Edits to a nanobody against zebrafish NUDT18

The target was the 8-oxo-dGDP phosphatase NUDT18 from Danio rerio.

Target sequence: MDSQSSILEENLEKILRGEGLEFDSVAEQVDPVTLRKNVCYIVGAVIFNSKEEVLMVQEAKRECYGRWYLPAGRMEECESILEALQREVREEAGIDCQPITLLLVQEQGPRWVRFIFLAEETGGSLKTTAEADDESLQAHWWDRKSPLPLRAHDILSLIDAGLKYRRNPWFPVTQPVDFPCHVVCQRLFLTFISSRADADDRLWLLMSNNNTSHHPRLPIVVSFRTYISKAVSKLIEDCMPSSYISVHIRGILGVQHNGRIPGKTDGICFNTLVLLENTEEGAEIGSPPSLETDCYRWQEVTNQGLKAKIIERIKDGSVLPFQSL

Starting nanobody, numbered sequentially along the chain: QVQLQESGGGLVQAGGSLRLSCTTSGNKFQYSSMSWFRQAPGEEREFVGAISANGRRTDYADSVEGRFTISRDNAKNTFYLQMNSLKTEDTAVYYCARDIWLYSYGLTEEFFDYWGQGTQVTVSS

Modelled complex:
């Protein structure tokens, strides 16, 4: 095996572990995004006590005054995602916390992304009404049964997901990693699995043909002007135009963000697991779809250990969920 | 084209047991997570349970936890719901569905791309 193949395999292993990679250039020229100018990032926390009661804050904002919600708020300049989470929980609830894992990433158009975390209390004291301020009126542990006037009911499924994960995790701990990125984008772990009778399945990855790179790299699609899910579909339509190709975004393997230089590192890279399915009736699927461009190529994964890890990850469904609102 | 077919429904007395099956064709069943839903007359469709593609991870609605067990046999392209200690409240049409996301363990119907026709389960007192 040459050094190029070894580097690729190491990078794939890093992505699968959620460790991230340096952000490579993309072919498309896109201006950097800027937090609070053309993107808005929200952090929210699901925190349980020993009785499995969930941490709730009473809203101080005029529009929802006195209503209850999860601790949540906008990221500020020069913060990491984790720093923003800890700051919001402290400001609104008086609680210090340690993030455990992302539970869900949500988007509403290309300008709004919300990161929901499972976290645990590590200190502090619940904010009381005597400490009410512009951030919140008070904080309380909710038994999830007693009547409580909620700001919105969207959080109920998030609380349930947090409880289920705490009891029986179904994907590996996934936290944002400290890598700068200037756009909102996805690095695609884009898979096709071919099957033949009486033979092991073969696994293919879509790779970028970049004449400025000395080693193969995963494709990157930019999401700034479109939904994250639509950006993937557009790539597929452009390079594999067929009515028989179905795109399944399985979830997120990792999140990369730094945020240290406003207007330059305010972007986010999602490492996204995608499975292509050929839905043609009666077809035996022995090879990946034909590509109508030389910008990409199919690479078979021949390392049996790596192939097994990828296939198991797909079969187990053990990925951070992603939702377009 | 993926097709799902439920079977095994019927009439059963409270406290009894019933096993539903869902068979699939024309897809890579071993790479799909699958879910059971149910719908009682006049009610919204509700999540019952889900199983990952490799069968190692399951999730159940609170109302059936401990009484129902989901399993799959990928060699036969078949997905099962074992229902024990049945109650009259379990009376419904039961549907199997192919799950786009494992996270969608019952959160919303929009995460399922294929649905079966349904099989009636009736639990008498």

All structures and changes in binding were computed, not measured.

In trial 1, the R56→D edit in CDR2 was predicted to compromise affinity severely. The binder's R56 had formed a salt bridge with E312 on a target helix, and with aspartate there the nanobody could not be placed reliably. Reversing the charge probably turned attraction to this acidic spot into repulsion. The starting design remained the current lead.

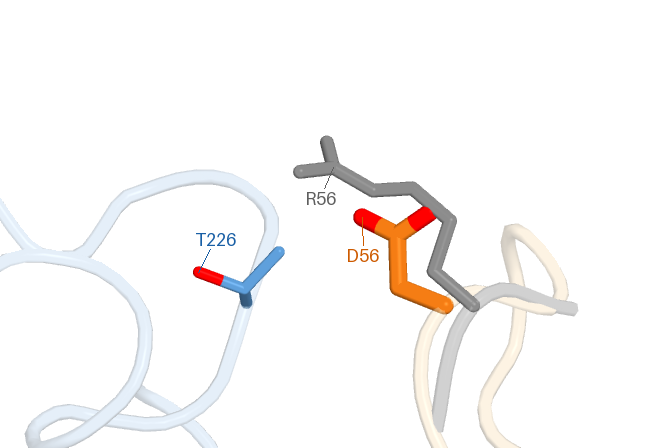
R56→D, with the old binder laid onto the new pose, the old side chain in gray, the new one in orange and target T226 in blue. Only one of the repeated predictions is pictured each time, with dashes for its possible hydrogen bonds; the text goes by what most predictions agree on, which may be fewer bonds.

For Y31→D in CDR1, trial 2, the binding prediction was a large loss. The tyrosine had rested against target I193 and K315 and hydrogen-bonded to target D201. The variant gave no trustworthy binding mode, so the cause can only be inferred: aspartate would remove the ring's nonpolar surface and bring a negative charge toward D201. The edit was dropped.

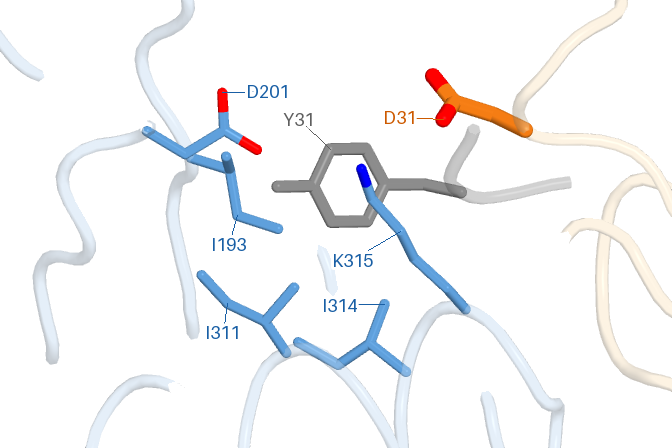
Y31→D with target I193, D201, I311, I314 and K315.

When F111→S was introduced into CDR3 in trial 3, the modelled complex was tighter. The phenylalanine had leaned on Q323 in a target strand, whereas serine made no lasting contact with the target. Losing a contact does not explain a gain, although the bulky ring may have hindered the way CDR3 settled. This variant became the current lead.

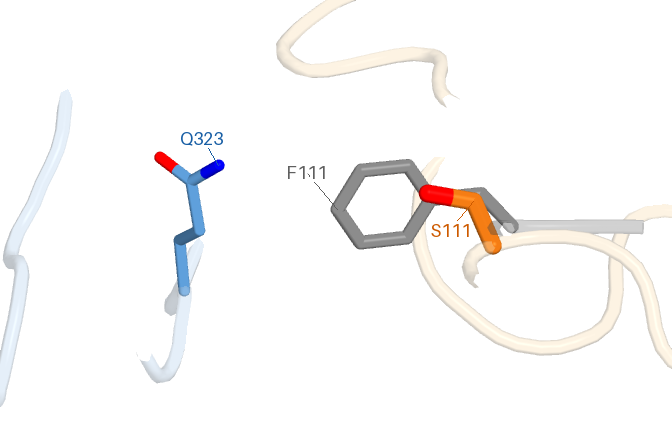
F111→S with target Q323.

Trial 4 made the N27→Y edit in CDR1, which kept predicted affinity about the same. The asparagine had only grazed target A283, and the tyrosine only grazed target E277. Next door, binder K28 gained a salt bridge with target D201 but lost its hydrogen bond to the backbone of target I193. Such exchanges may have cancelled out, and the edit was not kept.

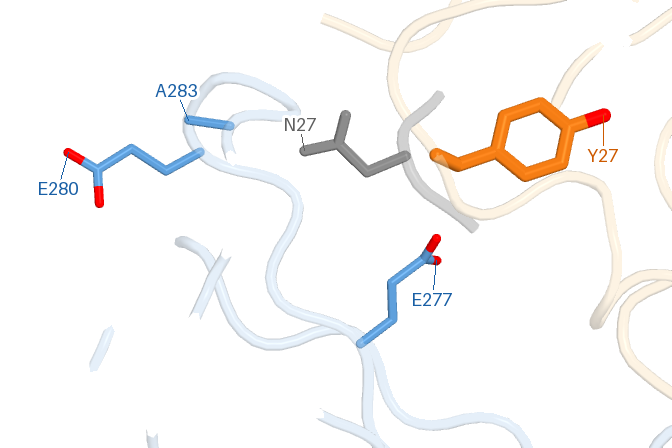
N27→Y with target E277, E280 and A283.

In trial 5, the S32→W edit in CDR1 was predicted to boost affinity. Serine had scarcely reached target R250, but tryptophan lay against H248, L275 and E277 on the target's strands. The broad indole probably covered a surface that serine was too small to use. Elsewhere, the backbone of binder G106 gained a hydrogen bond to target Q323, while binder N54 lost one to target D316. W32 joined S111 in the current lead.

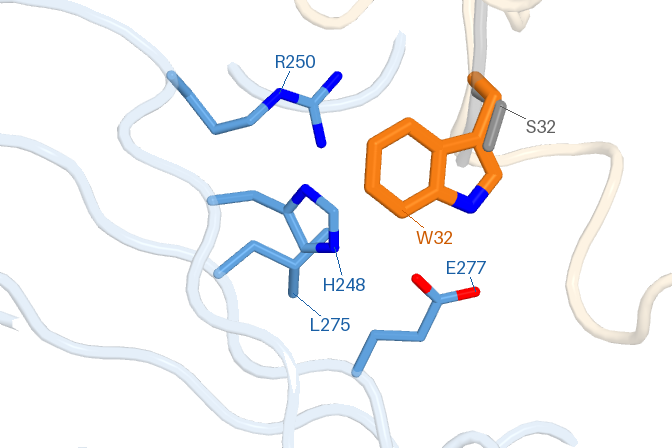
S32→W with target H248, R250, L275 and E277.

The binding prediction for Y31→L, trial 6, was essentially no change. Leucine preserved this CDR1 position's packing against target I193 and K315 and its main-chain hydrogen bond to target R250, but gave up the contacts with target D201. Set beside the aspartate result, this suggested that nonpolar bulk mattered more here than the tyrosine hydroxyl, though a new hydrogen bond from binder Q30 to target S195 may have compensated. The current lead kept Y31.

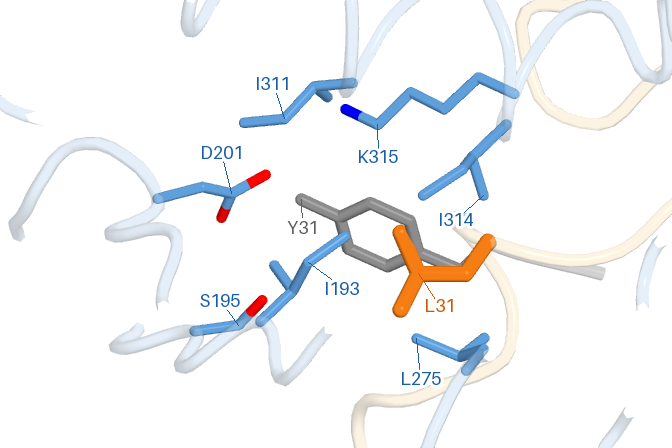
Y31→L with target I193, S195, D201, L275, I311, I314 and K315.

With R98→E introduced into CDR3 in trial 7, the computed complex was far weaker. The arginine had made a salt bridge with target E277, whereas glutamate found no stable partner and the nanobody shifted on the target. Binder W32 came away from target L275, and binder I100 lost its backbone hydrogen bond to target R250. Repulsion from E277 plausibly drove the movement, which new contacts from binder K28 and Q30 did not offset. R98 was retained.

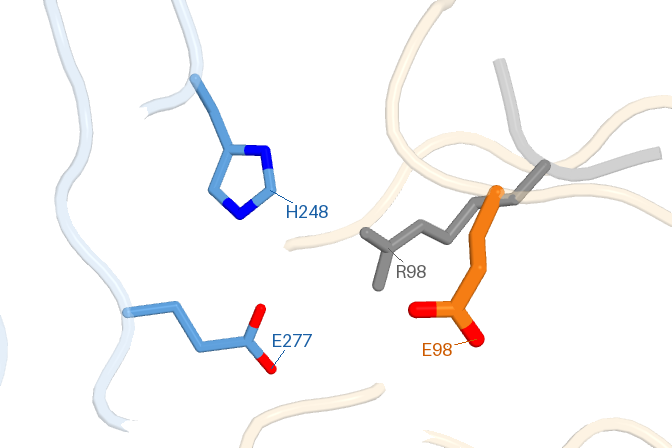
R98→E with target H248 and E277.

Trial 8 brought L102→G to CDR3, and this raised predicted affinity. The leucine, which touched target G317 in the starting design, had no persistent contact in the current lead. Glycine formed a hydrogen bond between its own backbone and that of target R250, and the backbone of neighbouring binder W101 also bonded to R250. Removing the side chain probably gave the loop the room or flexibility to approach the target strand. G102 was carried forward with W32 and S111.

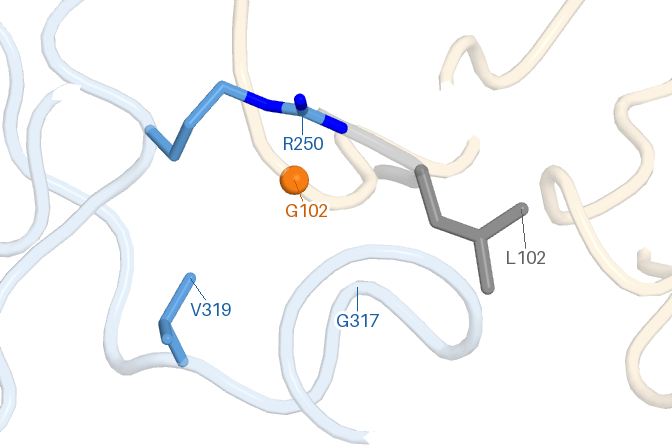
L102→G, with the old binder laid onto the new pose, beside target R250, G317 and V319.

In trial 9, N27→Y was made again on this newer background and was predicted to leave affinity largely untouched. As before, a glancing contact with target A283 gave way to one with target E277. Farther off, the backbone of binder Y103 gained a hydrogen bond to target W170, while binder R57 lost a salt bridge with target D316. The tyrosine itself still found little to hold, and the current lead stood.

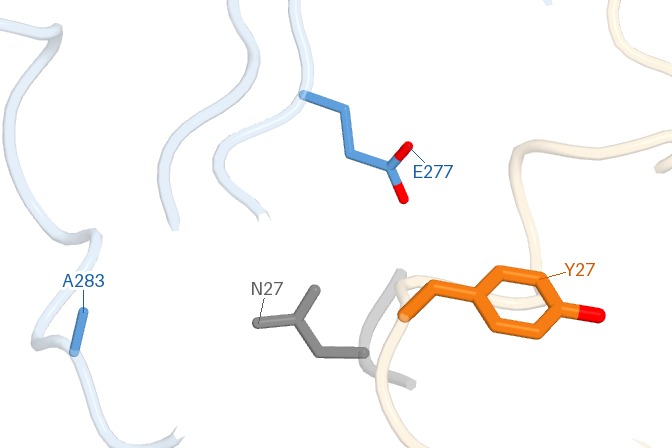
N27→Y with target E277 and A283.

For S52→Y in CDR2, trial 10, the binding prediction was a large loss. Serine had sat lightly beside target K315 and D316, and tyrosine pressed against target W170 and D316. That added contact came with the loss of the salt bridge from binder R57 to target D316, and of packing by binder W32 on target L275 and binder I100 on target H248. The ring may have acted as a wedge, disturbing better interactions in the surrounding loops. S52 stayed.

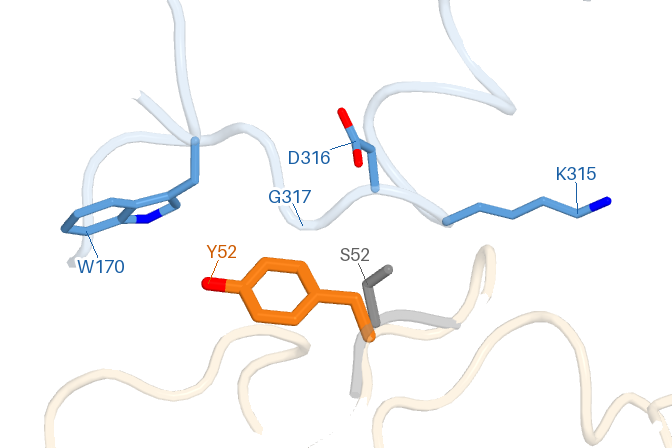
S52→Y with target W170, K315, D316 and G317.

When N27→E was introduced in trial 11, the modelled complex was about as tight as before. Glutamate lost even the faint contact that asparagine had with target A283. Over in CDR2, binder R57 traded contacts with target P169 and W170 and its salt bridge with target D316 for hydrogen bonds to the target backbone at D316 and G317. Position 27 seemed too peripheral for a negative charge to matter, and the edit was set aside.

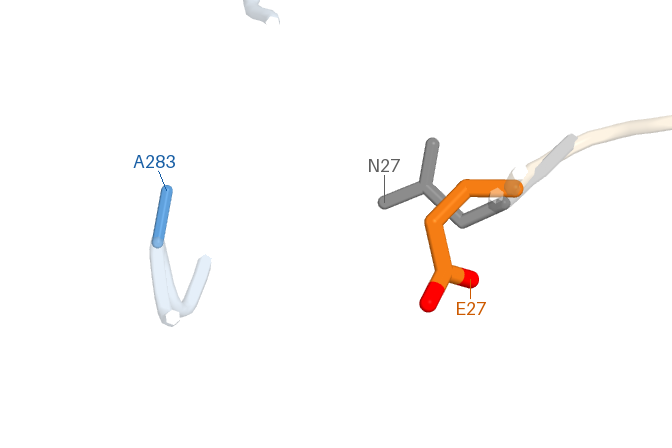
N27→E with target A283.

Trial 12 made the N27→F edit, which raised predicted affinity slightly. Like tyrosine, phenylalanine merely brushed target E277 in place of A283. Nothing was gained elsewhere, and some contacts disappeared, including that of binder Q30 with target K315. The contacts therefore explained neither the small gain nor the difference from tyrosine. F27 was taken into the current lead.

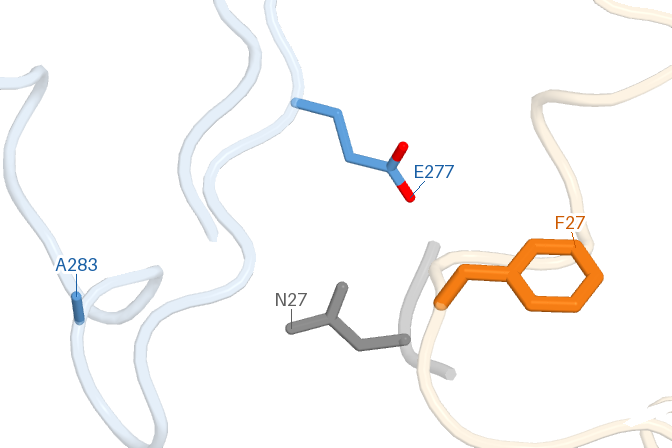
N27→F with target E277 and A283.

In trial 13, the A53→N edit in CDR2 was predicted to compromise affinity badly. Alanine had nestled against target K315, with a hydrogen bond joining their backbones. Asparagine still touched K315 and bonded to the target backbone at I314 and K315, but the direct link between main chains was gone. Packing was also lost between binder S52 and target D316, binder N54 and target K315, and binder W32 and target L275. The larger side chain probably propped CDR2 away from the helix, and the edit was discarded.

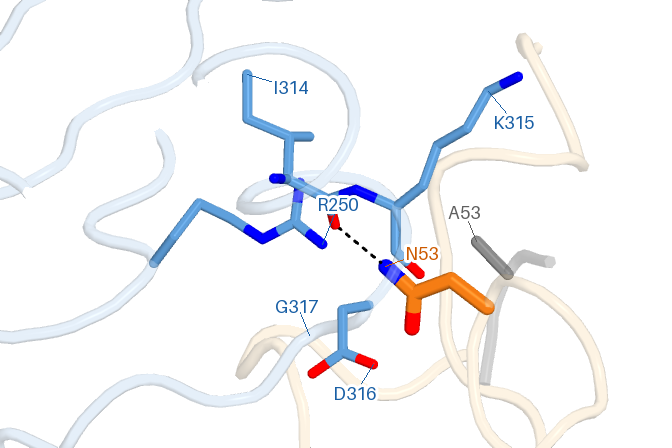
A53→N with target R250, I314, K315, D316 and G317.

The binding prediction for A53→G, trial 14, was a slight gain. Glycine gave up the packing against target K315 but preserved the hydrogen bond between the backbones. Meanwhile CDR1 made new contacts, with binder K28 against target I193, binder Q30 against target K315 and binder Y31 against target I314. Together with the asparagine result, this suggested that close main-chain approach counted for more here than side-chain contact. G53 entered the current lead.

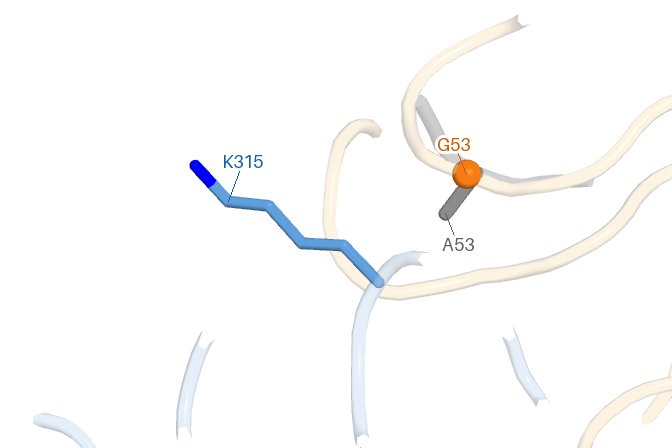
A53→G with target K315.

With W101→F introduced into CDR3 in trial 15, the computed complex was weaker. In the current lead, tryptophan spanned a largely nonpolar patch formed by target L104, P321, F322 and Q323, whereas phenylalanine reached only F322. Binder W32 also lost its packing against target R250 and L275. The smaller ring apparently could not fill the site, so aromatic character alone seemed insufficient. W101 was kept.

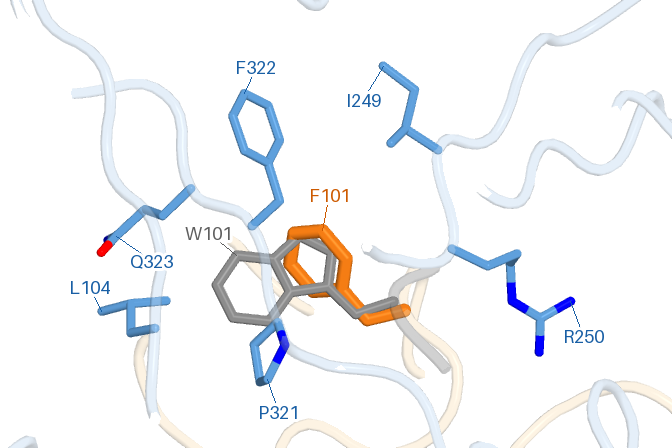
W101→F with target L104, I249, R250, P321, F322 and Q323.

The best design overall was the one from trial 14, carrying N27→F + S32→W + A53→G + L102→G + F111→S. It was predicted to bind far better than the starting nanobody, and its interface was modelled with confidence.

Final sequence: QVQLQESGGGLVQAGGSLRLSCTTSGFKFQYWSMSWFRQAPGEEREFVGAISGNGRRTDYADSVEGRFTISRDNAKNTFYLQMNSLKTEDTAVYYCARDIWGYSYGLTEESFDYWGQGTQVTVSS

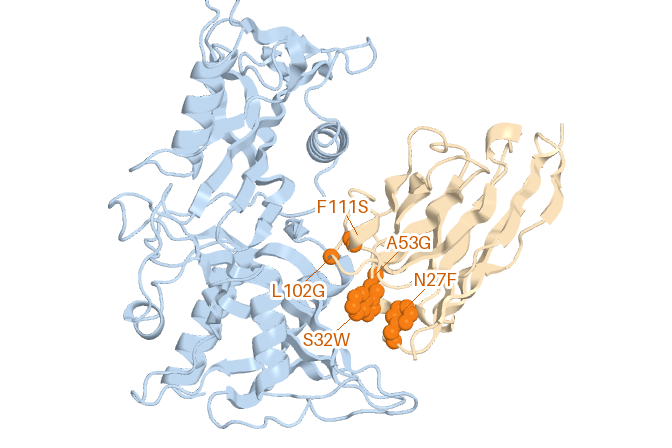
The whole final complex, with the target in pale blue, the binder in pale orange and the side chains that differ from the start as orange spheres.

For this target, the predictions favored large nonpolar side chains where there was a surface to cover. That meant tryptophan at binder position 32 over target H248, R250 and L275, and tryptophan rather than phenylalanine at binder position 101 against target L104 and P321 to Q323. Binder position 31, beside target I193 and K315, accepted tyrosine or leucine but not aspartate. The predictions also favored arginine at binder positions 56 and 98, the former paired with target E312 and D316 and the latter with target E277.

Where the binder's loops ran close to the target, small residues were preferred: glycine at binder positions 53 and 102, bonded backbone to backbone with target K315 and R250 respectively, and serine rather than an aromatic ring at binder positions 52 and 111. Binder position 27 was tolerant, with only a slight preference for phenylalanine. On these predictions, the things to avoid in the binder were acidic residues at 31, 56 or 98, added bulk at 52 or 53, and a smaller ring at 101.